A binder for this site on the DUF4376 domain-containing protein from Stappia faces a helical surface of mixed chemistry. The target's Arg68 and Arg69 lie beside acidic Glu72, while nonpolar Ile139, Phe143 and Val144 adjoin Asp147. Structures and outcomes here are all computed, with no affinity measured.

Target sequence: MTQQDTRYAVRPDGTSPQVFIGTGVSQGLMEVPTPPPATGASAYDFETGTWVPYEPPVDLHAHLSAIRRAHETGGVTVTIGSDTIEVATDQEGRTNLLGARVAAQEVPGFATVWSANNGRFPLDGAGIIALSDAVLAHINGAFVAQDVVAEDIDAGTLTTPAEVEAAFAAAVAGV

Starting binder, a 65-residue minibinder: SKEEKEELAFAIVLDMLFILTGDPGYEGSPEEEFELYREKKKIQKEDPEFFKRIFKKALEAFKAR

Here is the predicted structure of the unmutated complex.
């Protein structure tokens, strides 16, 4: 086994292990003499010269963005007359509904049978327009709620994923 | 510059149309979606009529597809 100029580096705090081949280690990294363990997240402890278990900090803004998209695409319940309609809000559902809205606006007396997540519902043009308005409000409400929670993360009042999830649910309800 | 500002606004409006309509051409991450939302709010706050003008142009281009 001939030479392999494999080098290992971490940030000054011991995190973000990286592997380098050749003569250079990226600017701002600190070279370490051993590779990180093959399993589990690890940080290098410079005081002991060993790798220790390390749980990376949770990226609360990334978590918030993920739960906002999950909520945005997770459907919305809309009441029209006596019907309770569970409207799909994923990409396909939104595309189909906006197409139906165009038909409702252009064709006098337009009516169709809408396939929702909880059944099929006869709707006239006014019903389709109401459905699409509710979907757009649902999507915009998700972003408004995220904006409110993002400010609380930045202020330091929310520090855990569970707190972010609860704050997002509350913000959605108040939209 | 003014030209760079208009290009950015048009790109933001077009991406928001893809997000809102569910167009399969949009591939941004959840984080990028939120960044676009905030940029839209900032532009709309600074010039409420600017967004309406650009949105109308983008919608006309979308319908012509």
């Amino acid at each position: 086994m001939t030479q392999q100029d494999t080098r290992y580096a971490v940030r000054p705090d011991g995190t973000s292990p990286q592997v380098f081949i050749g003569t250079g280690v990226s600017q701002g990294l600190m070279e370490v003499p051993t590779p990180p363990p093959a399993t589990g997240a690890s940080a290098y402890d410079f005081e002991t010269g060993t790798w220790v278990p390390y749980e990376p900090p949770v990226d609360l803004h990334a978590h918030l963005s993920a739960i906002r998209r999950a909520h945005e695409t997770g459907g919305v319940t809309v009441t029209i007359g006596s019907d309770t309609i569970e409207v799909a809000t994923d990409q396909e559902g939104r595309t189909n509904l906006l197409g139906a809205r165009v038909a409702a606006q252009e064709v006098p007396g337009f009516a169709t049978v809408w396939s929702a997540n909880n059944g099929r519902f006869p709707l006239d043009g006014a019903g389709i327009i109401a459905l699409s308005d509710a979907v757009l409000a649902h999507i915009n409400g998700a972003f408004v709620a995220q904006d409110v929670v993002a400010e609380d993360i930045d202020a330091g009042t929310l520090t855990t994923p569970a707190e972010v999830e609860a704050a997002f649910a509350a913000a959605v309800a108040g939209v | 510059s003014k030209e760079e500002k208009e290009e950015l606004a048009f790109a933001i409006v077009l991406d928001m149309l893809f997000i809102l309509t569910g167009d399969p051409g949009y591939e941004g991450s959840p984080e990028e979606e939120f960044e676009l939302y905030r940029e839209k709010k900032k532009i709309q706050k600074e010039d409420p009529e600017f967004f309406k003008r650009i949105f109308k142009k983008a919608l006309e281009a979308f319908k012509a597809r």

Binder helix 1 meets the target's Arg94, Thr95, Leu98 and Phe143. After a loop, binder helix 2 runs from the target's Ser65 and neighboring arginines to its Asp147. Each mutant carries replacements in the incumbent, the best binder so far, and is compared with it.

The first mutant changes Ser29 to Gln, and predicted binding is essentially unchanged. Both polar side chains only graze the target's Arg69 from the loop, so the extra length finds no new partner. The starting design remains the incumbent.

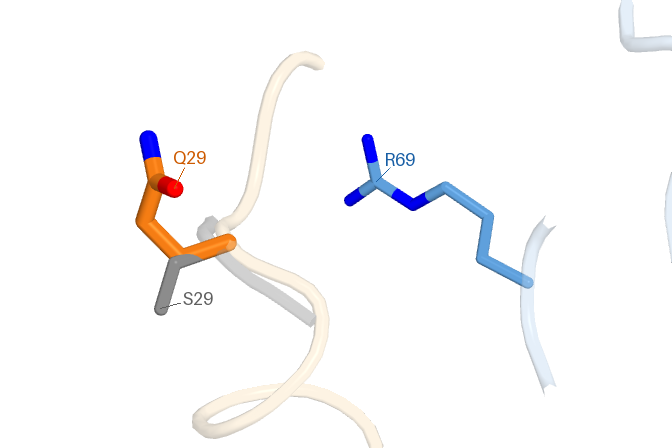
Ser29 to Gln beside the target's Arg69, with the old side chain gray, the new one orange and target residues blue. These views use one predicted model apiece and draw its polar contacts as dashes; the discussion ignores those that don't recur across predictions.

Phe34 to Trp with Lys41 to Met is predicted to weaken binding, and the mutant cannot be placed reliably. In helix 2, Phe34 rested against the target's Gln146, Asp147 and Ala150, and Lys41 formed a salt bridge with that aspartate. The larger ring may fit poorly, and methionine lacks the charge, but their effects cannot be separated.

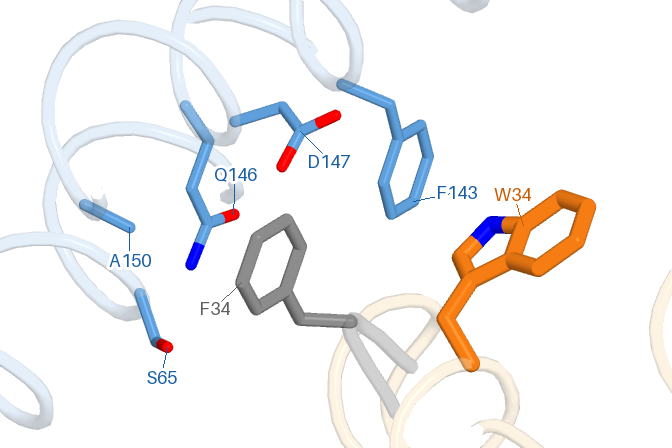
Phe34 to Trp, laid onto the incumbent's pose, near the target's Gln146, Asp147 and Ala150.

With Pro24 to Ala, the ranking holds about level. This loop residue gives up a marginal contact with the target's Gln91, the pose shifts, and the binder's Glu33 no longer nestles against the target's Arg68. The proline appears dispensable, though the incumbent keeps it.

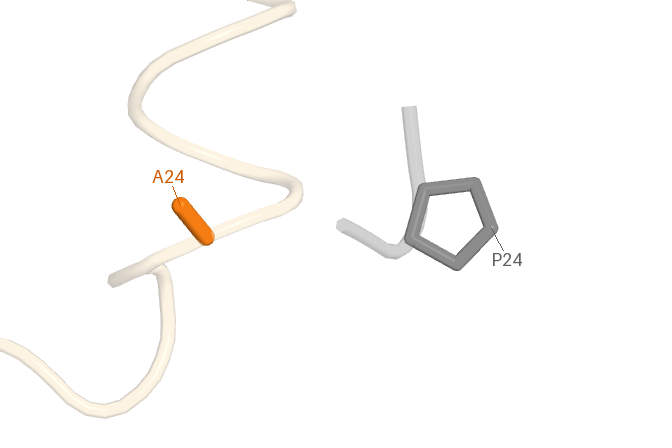
Pro24 to Ala, with the old binder laid onto the new pose and no target residue close enough to draw.

Combining Glu31 to Lys with Phe34 to Met ranks far lower, leaving the binding mode uncertain. Glu31, in helix 2, lay against the target's Ala62 and Ser65. Reversing its charge near the target's arginines could be costly, as could trading a flat ring for a flexible chain.

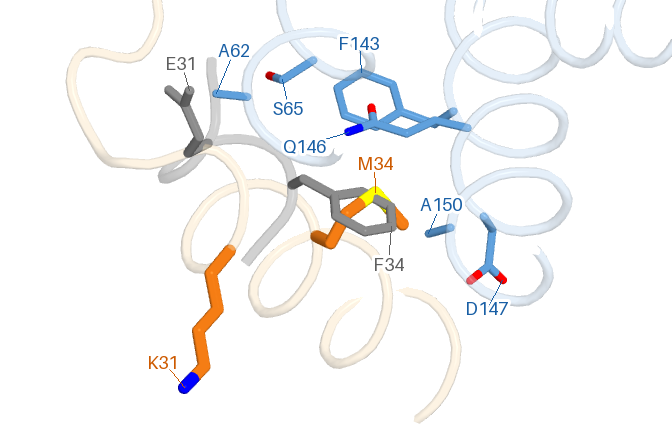
Glu31 to Lys and Phe34 to Met, with the target's Ala62, Ser65, Phe143 and Asp147.

Predicted binding is much weaker for Gly22 to Phe with Tyr26 to Phe, and no dependable pose emerges. Both are loop positions: Gly22 skimmed the target's Gln91, Arg94 and Thr95, and Tyr26 its Arg69. A ring may not fit where glycine sat, although losing the tyrosine hydroxyl could also matter.

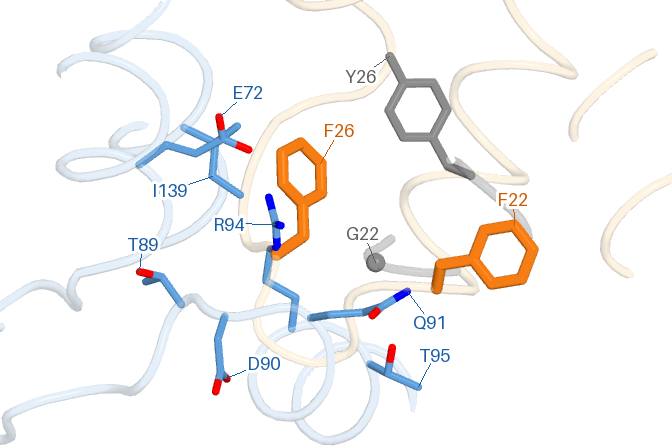
Gly22 to Phe and Tyr26 to Phe, laid onto the incumbent's pose, near the target's Gln91, Arg94 and Thr95.

A mutant pairing Pro30 to Tyr with Lys41 to Arg ranks far lower and has no trustworthy placement. Pro30, early in helix 2, sat against the target's Ser65 and Arg69, with a backbone hydrogen bond to its Arg68. Since arginine preserves the charge at 41, the bulky tyrosine is the likelier, though unproven, culprit.

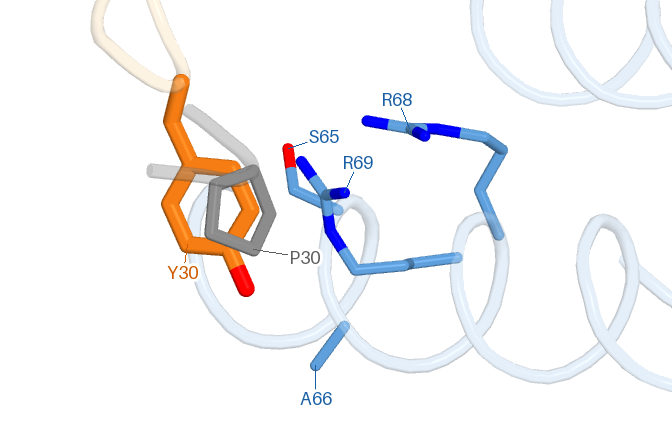
Pro30 to Tyr among the target's Ser65, Ala66, Arg68 and Arg69.

Pro24 to Ala together with Arg38 to Tyr is predicted to weaken binding greatly, with no clear docking position. The alanine was tolerated alone, which points to position 38 in helix 2. Tyrosine cannot reproduce the arginine's salt bridge to the target's Asp147.

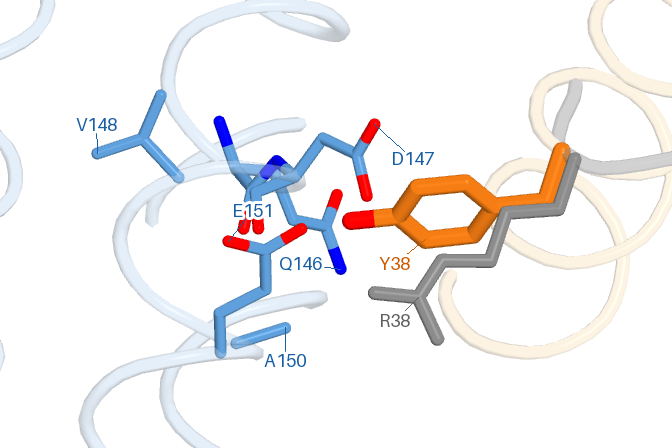
Arg38 to Tyr, laid onto the incumbent's pose, near the target's Asp147, Ala150 and Glu151.

Phe34 to Ser, on its own, ranks far lower and leaves the pose unresolved. A small polar side chain presumably cannot cover the target's Gln146, Asp147 and Ala150 as the ring did. This isolates the importance of Phe34, which both earlier mutants at this position also lost.

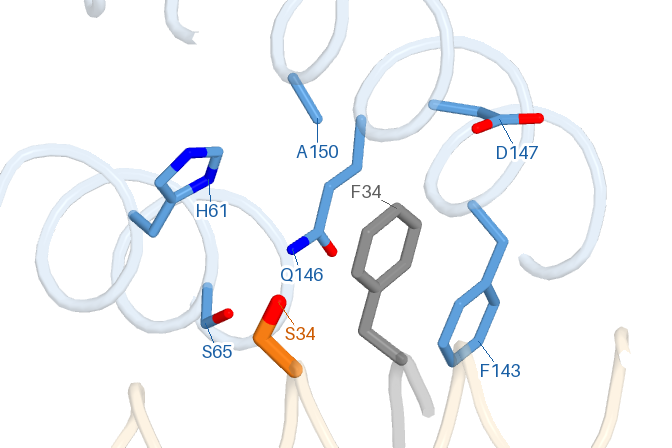
Phe34 to Ser, laid onto the incumbent's pose, facing the target's Gln146, Asp147 and Ala150.

Ile19 to Met with Ser29 to Glu makes little difference to predicted binding. In helix 1, methionine keeps contact with the target's Phe143 and reaches its Ile139, but the backbone hydrogen bond to its Arg94 disappears. Glu29 still only brushes the target's Arg69. The pose shifts and the binder's Lys41 loses its salt bridge, so gains and losses may cancel. Neither replacement is kept.

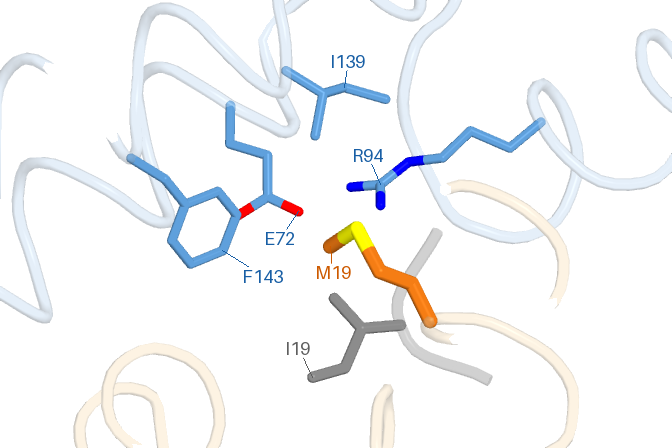
Ile19 to Met near the target's Arg94, Ile139 and Phe143.

When Pro30 to Tyr accompanies Arg38 to Phe, predicted binding is far weaker and the model cannot settle on a complex. Tyrosine may crowd the target's Ser65 and Arg69, while phenylalanine offers no charge to its Asp147. Either could suffice.

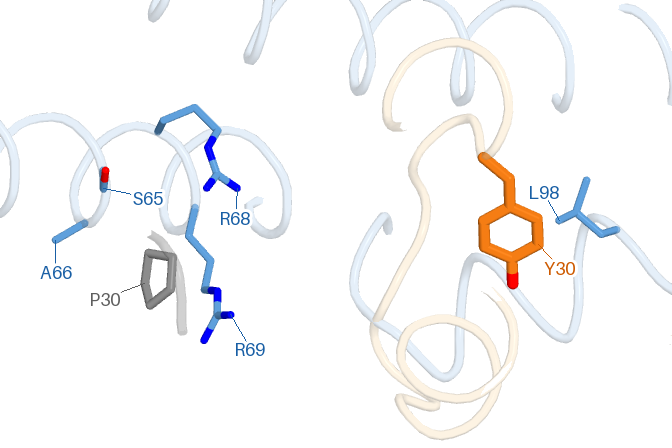
Pro30 to Tyr, laid onto the incumbent's pose, beside the target's Ser65, Arg68 and Arg69.

Gly22 to Leu alone ranks far lower, with no credible pose. As with phenylalanine here, a large side chain may collide with the target around Gln91, Arg94 and Thr95, or the loop may need backbone angles that glycine adopts most easily.

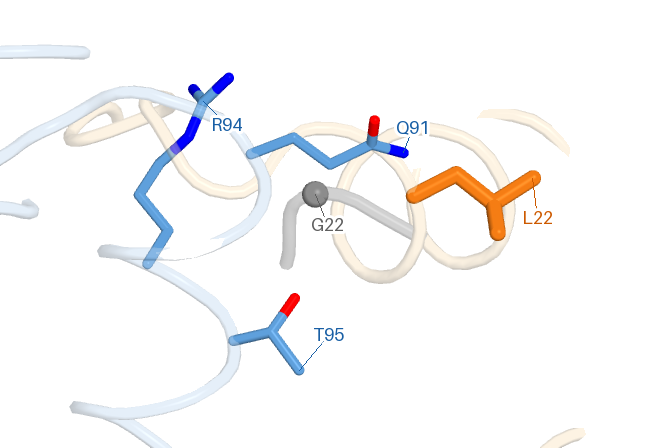
Gly22 to Leu, laid onto the incumbent's pose, by the target's Gln91, Arg94 and Thr95.

Pro30 to Asp is predicted to strengthen binding. Aspartate keeps proline's contacts with the target's Ser65, Arg68 and Arg69 and adds a salt bridge to Arg69, so a compact acid seems to suit this basic patch. Elsewhere, the binder's Leu20 now meets the target's Ile139, while the binder's Gly28 loses its backbone hydrogen bond to Arg69 and Glu33 its close packing with Arg68. This mutant becomes the incumbent.

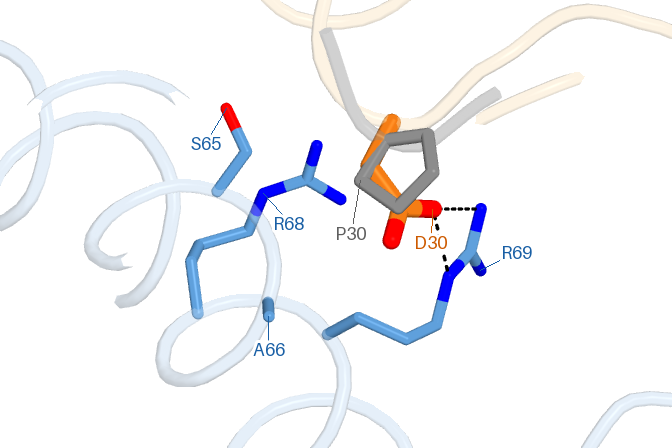
Pro30 to Asp with the target's Ser65, Arg68 and Arg69.

Pro24 to Ile with Phe34 to Tyr ranks far lower, and its placement is unreliable. Tyrosine adds only a hydroxyl, but that might be hard to accommodate against the target's Gln146, Asp147 and Ala150. A branched residue at 24 might instead disturb the loop, even though alanine was tolerated.

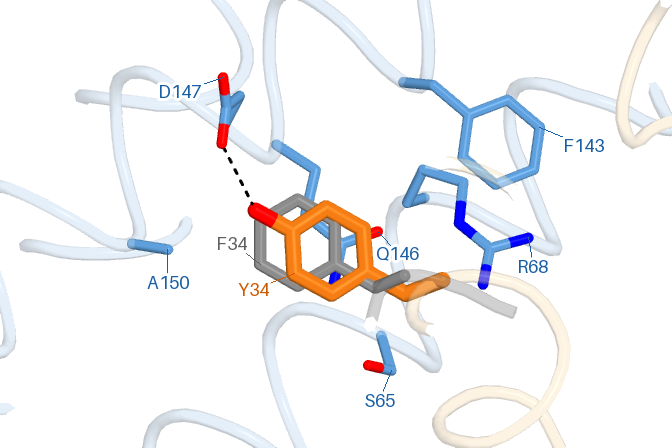
Phe34 to Tyr near the target's Phe143, Gln146, Asp147 and Ala150.

Predicted binding is stronger with Phe18 to Met and Glu33 to Ser, and both are carried forward. Position 18, in helix 1, has no lasting target contact either way. In helix 2, Glu33 formed salt bridges with the target's Arg68 and Arg69 but lay close to its Glu72; serine retains only the contact with the target's Phe143. Relief of repulsion may outweigh the lost bridges, especially with Asp30 nearby, though Met18 could contribute indirectly.

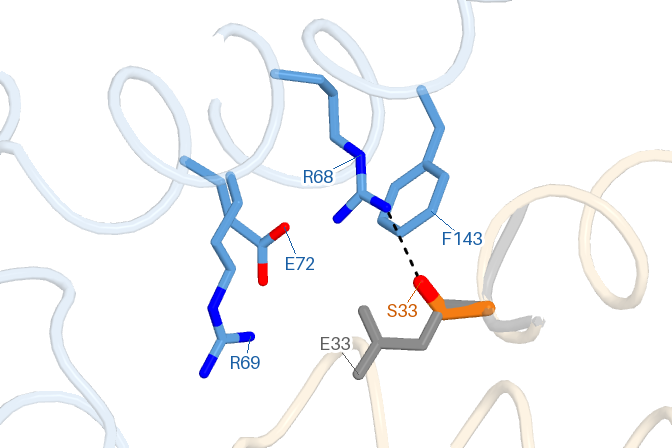
Glu33 to Ser among the target's Arg68, Arg69, Glu72 and Phe143.

Gly28 to Leu is predicted to weaken binding sharply, leaving no well-defined complex. This loop glycine makes no persistent target contact in the incumbent, so contacts do not explain the result. It may permit a turn that positions helix 2.

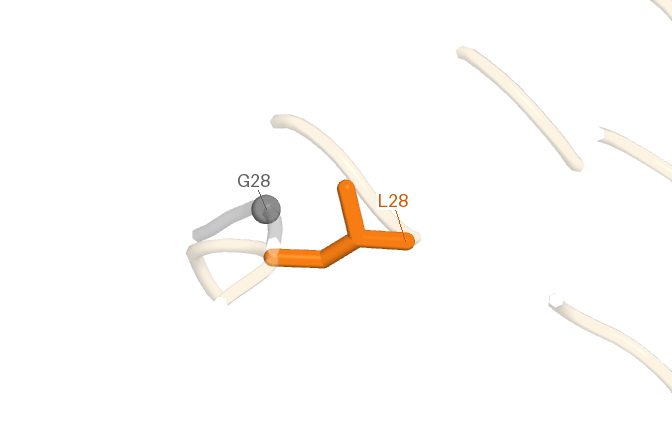
Gly28 to Leu, with no target residue close enough to draw.

Thr21 to Ser with Asp30 to Pro ranks far lower, without a convincing pose. At the end of helix 1, serine lacks the methyl group that may help threonine lean on the target's Leu98, and proline forfeits the salt bridge to the target's Arg69. Proline was compatible with the starting pose, so the threonine, or the absence of acids at both 30 and 33, may account for the size of the drop.

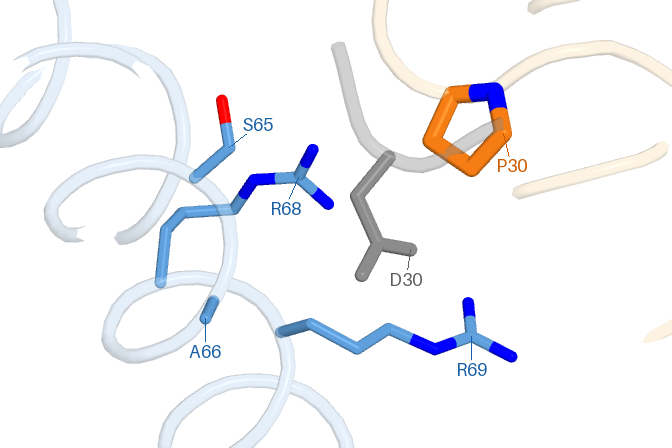
Asp30 to Pro, laid onto the incumbent's pose, beside the target's Ser65, Arg68 and Arg69.

Asp15 to Glu with Ala64 to Ser ranks higher and becomes the incumbent. Neither position, in helices 1 and 3 respectively, touches the target consistently before or after, so contacts offer no explanation. Glutamate generally favors helices more than aspartate does, but neither replacement can be credited individually.

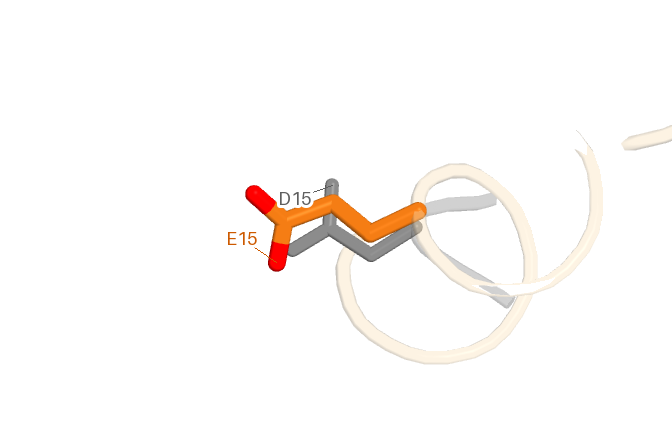
Asp15 to Glu, with no target residue close enough to draw.

This is the best design overall, with a confidently modelled interface and much stronger predicted binding than the start. It carries Asp15 to Glu, Phe18 to Met, Pro30 to Asp, Glu33 to Ser and Ala64 to Ser.

Final binder: SKEEKEELAFAIVLEMLMILTGDPGYEGSDEESFELYREKKKIQKEDPEFFKRIFKKALEAFKSR

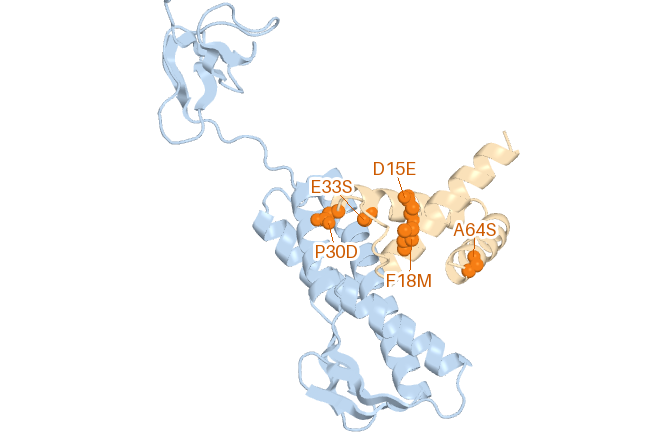
The final complex, with the target pale blue, the binder pale orange and side chains that differ from the start as orange spheres.

The predictions favor a binder that covers the target's nonpolar patch and matches the charges beside it. Nonpolar Ile19 and Leu20 meet the target's Phe143 and Ile139, Thr21 meets its Leu98, and the backbones of binder residues 19 and 22 hydrogen-bond to its Arg94 and Thr95. In helix 2, they favor phenylalanine at 34, with the ring of Tyr37 over the target's Phe143, Val144 and Asp147. Positive charges at 38 and 41 pair with Asp147, with better support for keeping Arg38.

Near the target's arginines, the predictions prefer a short acid at 30, although its salt bridge is not evident in the final model, and probably a small neutral residue at 33, beside the target's Glu72. They argue against bulk in place of the binder's Gly22 or Gly28, against shrinking Phe34 to a polar residue and, less directly, against other substitutes at 34 or aromatics at 30 and 38.